Interviewer: Which surface does this 70-residue minibinder cover on its target, a response regulator from Rhodocytophaga aerolata?

The target sequence is MKNVTTILIVDDDEASSYLIKDTLQELAITDKVKTVYNGKQALDYLEATLGTTQADESEQGTTLILLDLNMPVMNGFEFLDEFTANYESILNKVSICILTSSVSSKDISRAGRYSIAGFITKPLTVDNLLPILEKER

The starting binder is MLVEEIRRLMREIEELGLAKYNELKDRAFELARRKFEESDSSNEEVLEFLARILEKLLAWARRDKRLRQQ

The two are predicted to dock like this:
């Protein structure tokens, strides 16, 4: 994964998010880490921060989304549906990694229908995140 | 009691015998305390967050144990 400049944690559970942040601090990939609590807030954040920017791809870093599946208001699959259908102009600025407690074969199969960077079962660790970061190029 | 609940959660995580979760369990109090380090929080708030962390670890550890037995 090329030059991650922002990590967006999309997770409604504060304890889970704090554990994720602890792992991200250990890796020190970026100091721009944002947490939102559902898919709707994630869409709002992406629109506000990426929706109007027309930067050269060589100068723009990637926003990595760590996306939980089970959330209130707008769950992770609902977010994926809405994002891929209606946010085409910023798709190339974002990489999505599902990070969830689920081990359901149904969830894994459904996730495979989207262009995602990976599927990680919680907890997030250095060992399971590094391969995702290295896949780009 | 919150303290008794925390002791039970730690014991259940230990009994599952998965090294990853024992390591996270051993760090859990420090993590909970750090969350409130810059606030005027009570010991009870720290312990409540610690319990929430341990509940997540136990749930994930039980999930992983079940998967290894399949």
């Amino acid at each position: 994964m090329k030059n991650v400049t922002t990590i967006l944690i999309v997770d409604d559970d504060e304890a889970s998010s704090y554990l994720i942040k602890d792992t991200l601090q250990e890796l020190a990939i970026t100091d721009k880490v944002k947490t939102v609590y559902n898919g709707k807030q994630a869409l709002d954040y992406l629109e506000a921060t990426l929706g109007t920017t027309q930067a050269d791809e060589s100068e723009q870093g990637t926003t990595l989304i760590l996306l939980d599946l089970n959330m209130p208001v707008m769950n992770g699959f609902e977010f994926l549906d809405e994002f891929t259908a209606n946010y085409e102009s910023i798709l190339n600025k974002v990489s999505i990694c599902i990070l969830t407690s689920s081990v359901s074969s149904k969830d894994i199969s459904r996730a495979g229908r989207y262009s995602i960077a990976g599927f990680i079962t919680k907890p997030l660790t250095v060992d399971n995140l590094l391969p995702i970061l290295e896949k780009e190029r | 009691m919150l303290v008794e609940e925390i002791r039970r959660l730690m014991r259940e995580i230990e009994e599952l015998g998965l090294a990853k979760y024992n390591e996270l369990k051993d760090r859990a109090f420090e993590l909970a305390r750090r969350k409130f380090e810059e606030s005027d929080s009570s010991n009870e708030e720290v312990l409540e967050f610690l319990a929430r962390i341990l509940e997540k670890l136990l749930a994930w550890a039980r999930r992983d144990k079940r998967l290894r037995q399949q």

Designer: It covers a target helix bearing Ala15, Tyr18 and Leu19, flanked by acidic Asp13, Glu14 and Asp22, and the loops around Ser101 and Pro123. The binder meets these with its second and third helices. Structures and binding changes alike are computer predictions, not laboratory measurements.

Interviewer: Does K56I/W60H match, exceed or fall short of the starting design's binding?

Designer: It falls short in the prediction. On the binder's third helix, Ile56 trades a salt bridge with target Asp13 for packing against Ala15 and Ser16. His60 lacks tryptophan's contact with target Leu19 and its hydrogen bond to Ser101. Either swap could be responsible.

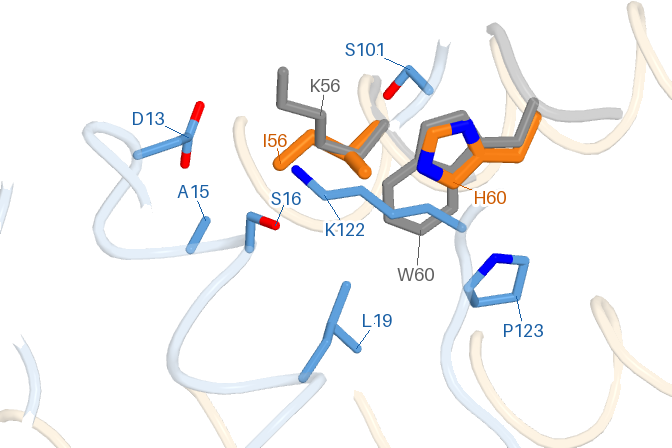
K56I/W60H, with old side chains gray, new ones orange, and target Asp13, Ala15, Ser16, Leu19, Ser101, Lys122 and Pro123 blue. The close-ups each come from a single predicted structure, whose polar contacts are dashed; the description keeps to bonds found in a majority of the models.

Interviewer: Is Y21K worse at binding than the current lead, still the starting design?

Designer: Yes, it is predicted to be worse. Tyr21, on the binder's second helix, rests against target Pro123, while lysine finds no lasting partner. Aromatic rings pack well against proline, which may be what is missed.

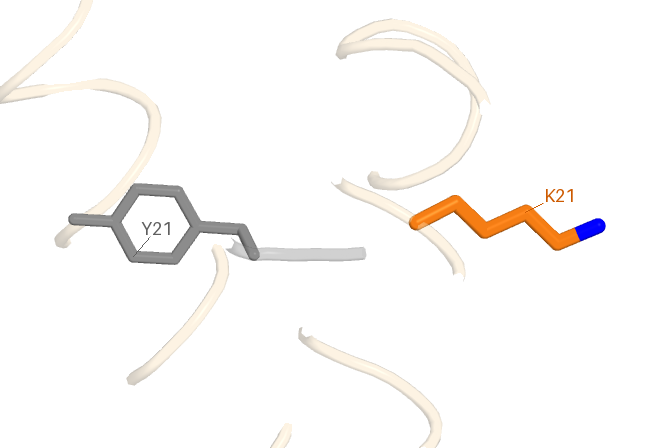
Y21K, with the old binder overlaid on the new pose and no target residue near enough to draw.

Interviewer: Which way does binding move with K35E/K56Y?

Designer: Downward, as modelled. The binder's Lys35 pairs with target Glu14 and lies against Tyr18. Glutamate does neither, plausibly repelled by Glu14. Tyr56 hydrogen-bonds to target Asp13 but cannot form the old salt bridge, so this mutant removes two positive charges facing an acidic patch.

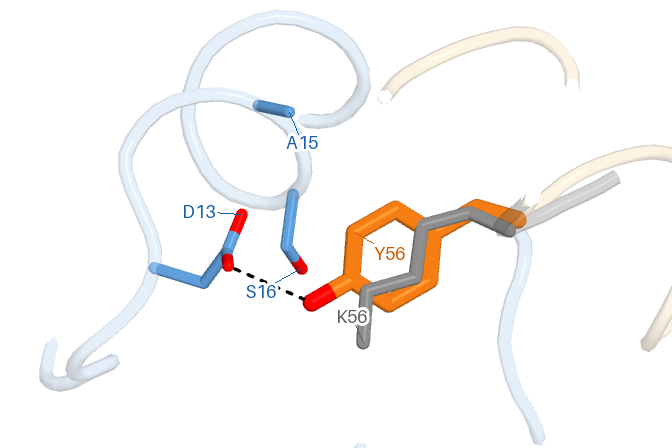
K56Y beside target Asp13, Ala15 and Ser16.

Interviewer: What does W60L do to the interaction?

Designer: It is predicted to loosen it. Leucine still meets target Lys122 and Pro123, but loses Leu19 and the hydrogen bond to Ser101. Tryptophan probably suits this spot because its broad ring spans helix and loop while offering a hydrogen-bond donor.

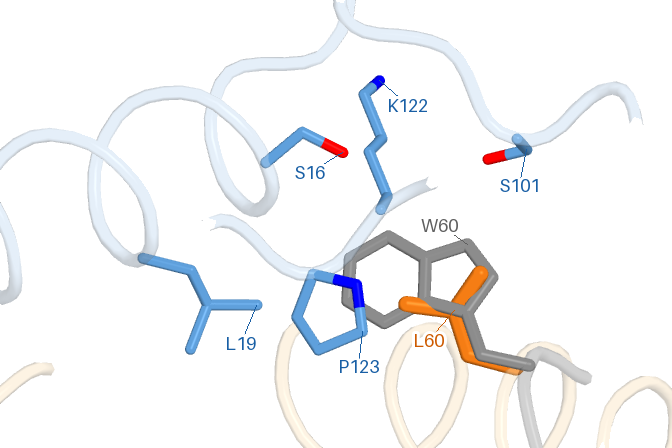
W60L among target Ser16, Leu19, Ser101, Lys122 and Pro123.

Interviewer: Does K20H/F49Y disrupt association?

Designer: Yes, computed association suffers. His20 settles against target Thr125, which lysine only grazes. On the third helix, Tyr49 keeps target Glu14 and Tyr18 but loses Ala15. Its hydroxyl may fit poorly there, though neither swap is isolated.

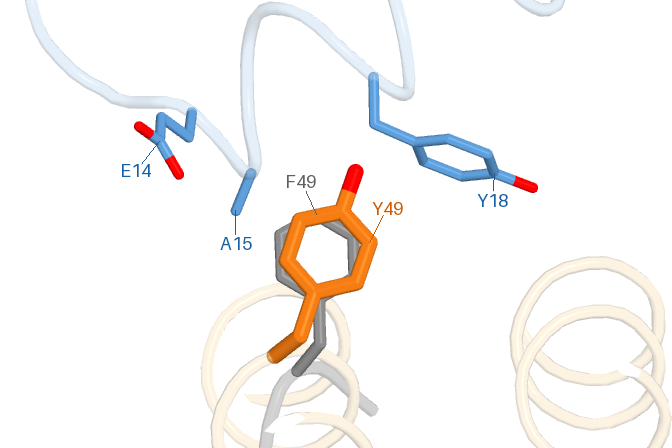
F49Y beside target Glu14, Ala15 and Tyr18.

Interviewer: How does R63N measure up to the current lead?

Designer: Its predicted binding falls short. Arg63, late in the binder's third helix, hydrogen-bonds to the target backbone at Ser101 and Lys122 and leans on Val103 and Thr121. Asparagine keeps only the Ser101 bond, presumably being too short to bridge both loops.

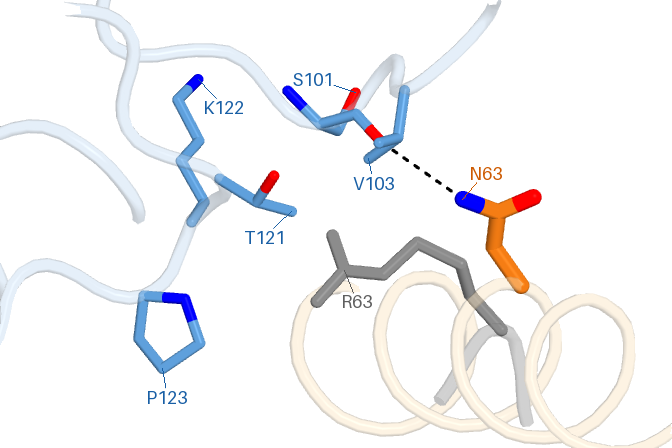
R63N with target Ser101, Val103, Thr121, Lys122 and Pro123.

Interviewer: Is L57R a worse binder?

Designer: Yes, far worse in the prediction, with no reliable placement on the target. The binder's Leu57 only brushes target Leu19, so lost contacts explain little. A long, charged side chain may be hard to accommodate beside that nonpolar surface.

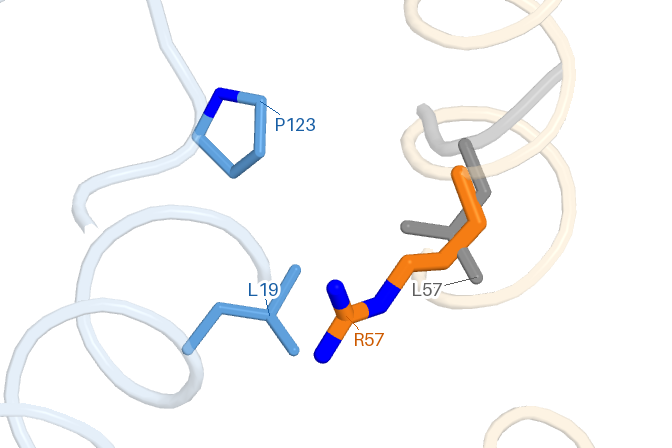
L57R near target Leu19 and Pro123.

Interviewer: In which direction does K35A/F49L take binding?

Designer: Steeply downward, by prediction, leaving no trustworthy pose. The binder's Lys35 and Phe49 both contact target Glu14 and Tyr18 in the current lead. Shrinking both may undermine that end of the interface, but this mutant alone cannot apportion blame.

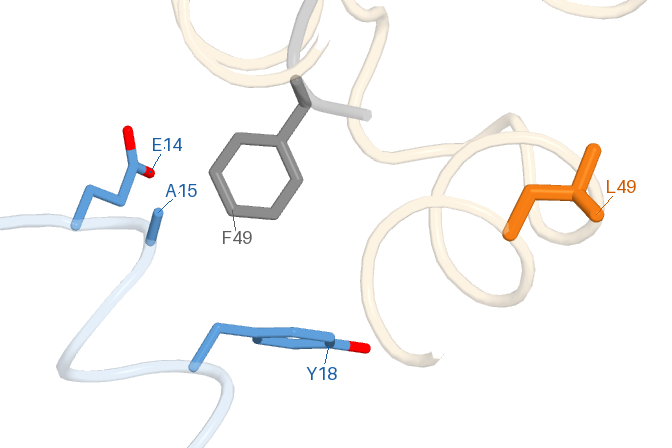
F49L, with the mutant overlaid on the earlier pose, beside target Glu14, Ala15 and Tyr18.

Interviewer: What happens to the interaction with K20H/Y21L/F49I/R63L?

Designer: It is expected to loosen greatly, and the binder's position becomes uncertain. The swaps remove aromatic rings facing target Pro123 and Tyr18, along with arginine's hydrogen-bonding group. Several footholds change together, so no single cause emerges.

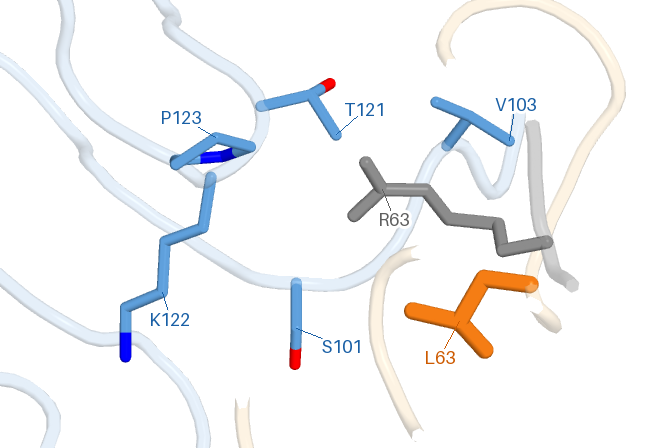
R63L with target Ser101, Val103, Thr121, Lys122 and Pro123.

Interviewer: Does F49L alone disrupt association?

Designer: No, predicted association improves, and this becomes the current lead. Leucine keeps phenylalanine's contacts with target Glu14, Ala15 and Tyr18. The binder's Ile53 now reaches target Ala15, and its Leu57 meets target Leu19, although some contacts elsewhere go. A smaller side chain may let the third helix settle better. This also implicates K35A in the earlier K35A/F49L result.

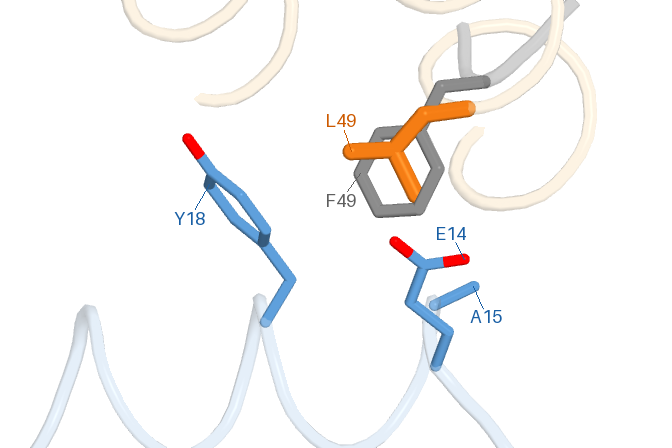
F49L against target Glu14, Ala15 and Tyr18.

Interviewer: Does L49Q/R63H retain this new lead's binding?

Designer: It falls far short in the prediction, without a dependable pose. Glutamine puts a polar group where leucine meets target Ala15 and Tyr18, and histidine lacks arginine's reach toward the loops. Both could contribute.

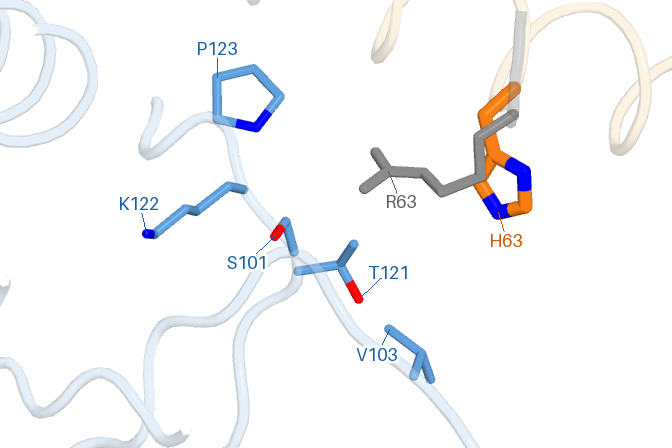
R63H with target Ser101, Val103, Thr121, Lys122 and Pro123.

Interviewer: Is L31F/R63G worse than the current lead?

Designer: Yes, modelled binding is worse. Leu31, on the binder's second helix, touches target Tyr18 and Asp22, whereas phenylalanine keeps only Tyr18. Gly63 gives up the loop contacts. The binder's Lys35 and Leu49 also lose target Tyr18, suggesting that the packing shifts.

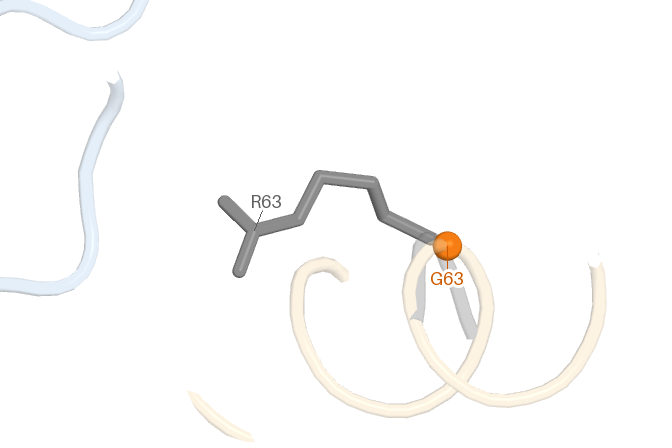
R63G, with the old binder overlaid on the new pose and no target residue near enough to draw.

Interviewer: Which way does Y21F/W60S move binding?

Designer: Sharply downward, as computed, with no convincing bound arrangement. Both original residues flank target Pro123. Phenylalanine preserves a ring, while serine removes most of a large contact surface. That makes W60S the likelier cause, consistent with W60L, though Y21F is not tested alone.

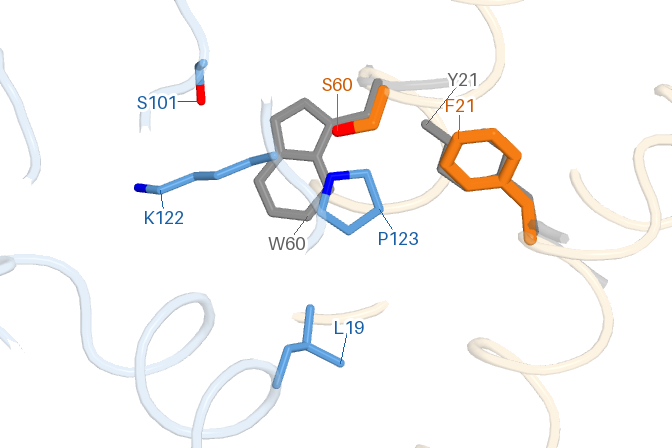
Y21F/W60S around target Leu19, Ser101, Lys122 and Pro123.

Interviewer: What does S41K/I53A do to the interaction?

Designer: It is predicted to tighten it, and both swaps join the current lead. Ala53 keeps target Tyr18 and Leu19 but loses Ala15. Elsewhere, the binder's Lys20 gains target Thr125, and its Arg27 hydrogen-bonds to target Thr23. Position 41, in a binder loop, has no lasting target contact before or after. The binder may reseat itself, but neither swap can take sole credit.

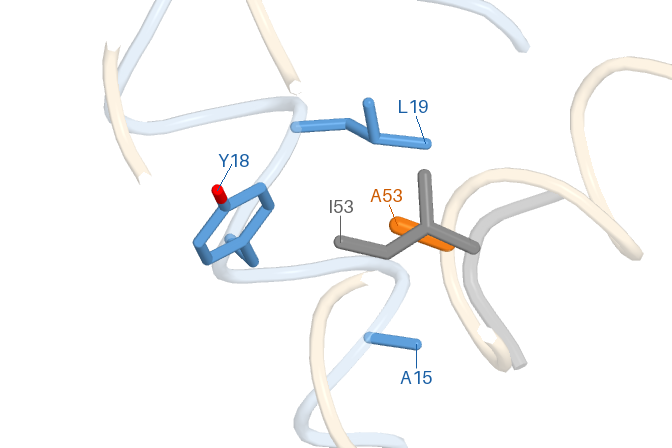
I53A facing target Ala15, Tyr18 and Leu19.

Interviewer: Does R27E/A32W/R34Y/R63K disrupt association?

Designer: Yes, severely in the prediction, and the pose changes. Arg27's salt bridges to target Asp22 and Glu26 vanish, with glutamate lying by target Lys122 and Pro123 instead. Tyr34 meets target Thr125 through Asp127, while the binder's Trp32 and Lys63 have no stable target partners. Reversing a charge opposite two acids is one plausible cause.

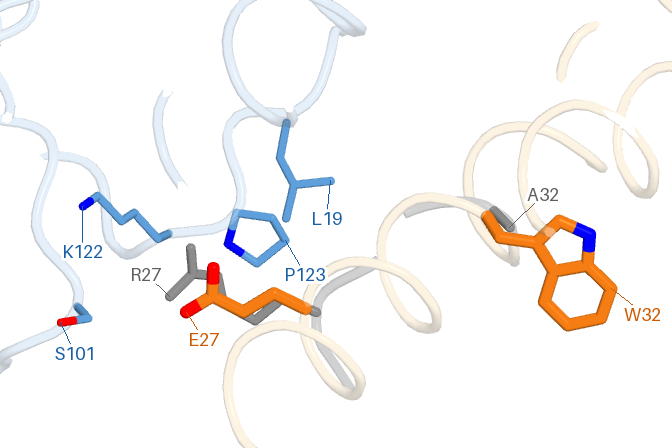
R27E/A32W, with the old binder overlaid on the new pose, near target Leu19, Ser101, Lys122 and Pro123.

Interviewer: Does L31I/L47E/A53M/K56I match, exceed or fall short of the current lead?

Designer: It exceeds it in predicted binding, and all four swaps carry forward. Ile31 adds target Leu19 to its Tyr18 and Asp22 contacts. Met53 exchanges target Tyr18 for Ala15 while keeping Leu19. Ile56 also gains target Leu19, and the salt bridge to target Asp13 passes to the binder's Arg52. Position 47 stays off the interface. Fuller nonpolar packing around target Leu19 may explain the gain. K56I also appears in the weaker K56I/W60H, so its own effect remains unclear.

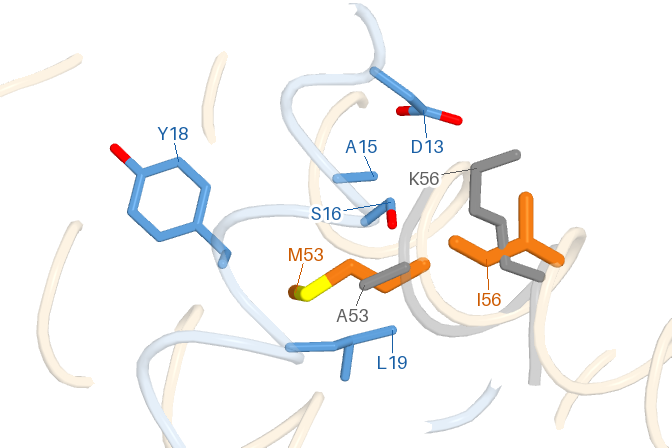
A53M/K56I beside target Asp13, Ala15, Ser16, Tyr18 and Leu19.

Interviewer: Is R27Y worse at binding?

Designer: Yes, it is predicted to be worse. Arginine forms salt bridges with target Asp22 and Glu26, which tyrosine merely skims. The binder's Arg34 picks up target Asp22, apparently without making up the loss. Positive charge seems useful at position 27.

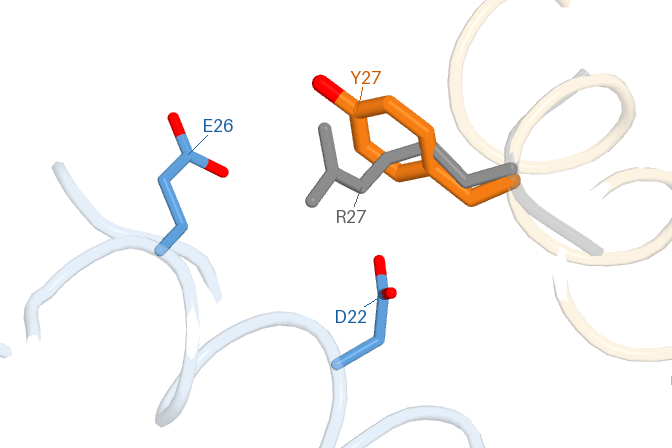
R27Y opposite target Asp22 and Glu26.

Interviewer: Which design comes out best overall?

Designer: The current lead, which differs from the start by L31I/S41K/L47E/F49L/I53M/K56I. Its predicted binding is far better than the start's, and its interface is modelled with confidence.

Its sequence is MLVEEIRRLMREIEELGLAKYNELKDRAFEIARRKFEESDKSNEEVEELLARMLEILLAWARRDKRLRQQ

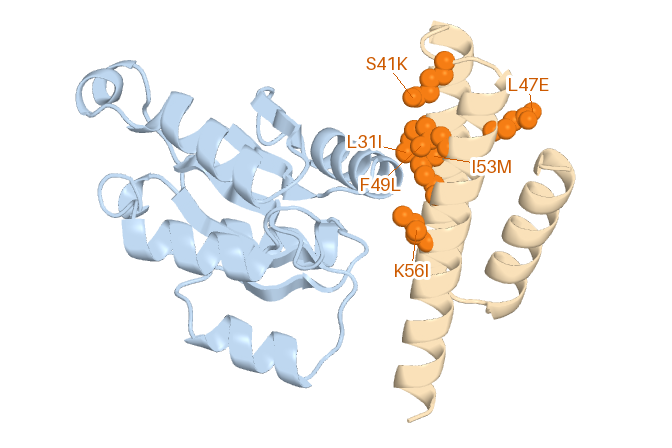
The final complex, with the target pale blue, the binder pale orange and side chains that differ from the start as orange spheres.

Interviewer: What does this target want from a binder?

Designer: The predictions favor aliphatic side chains over target Ala15, Tyr18 and Leu19, supplied here by the binder's Ile31, Leu49, Met53, Ile56 and Leu57. Of the favorable swaps, only leucine for phenylalanine at 49 is shown to help on its own.

Around that center, they favor basic binder residues: Arg27 facing target Asp22 and Glu26, Arg52 facing target Asp13, and Lys35 lying along target Tyr18. At the loops, they favor the binder's Tyr21 and Trp60 against target Pro123, with Trp60 also bonding to target Ser101 and the binder's long Arg63 reaching the loop backbones.

They argue against positive charge at binder positions 21 and 57, smaller side chains at 60 and 63, and losing the basic residues at 27 and 35. Polar groups at 49 also look unfavorable, though that evidence comes only from combined swaps.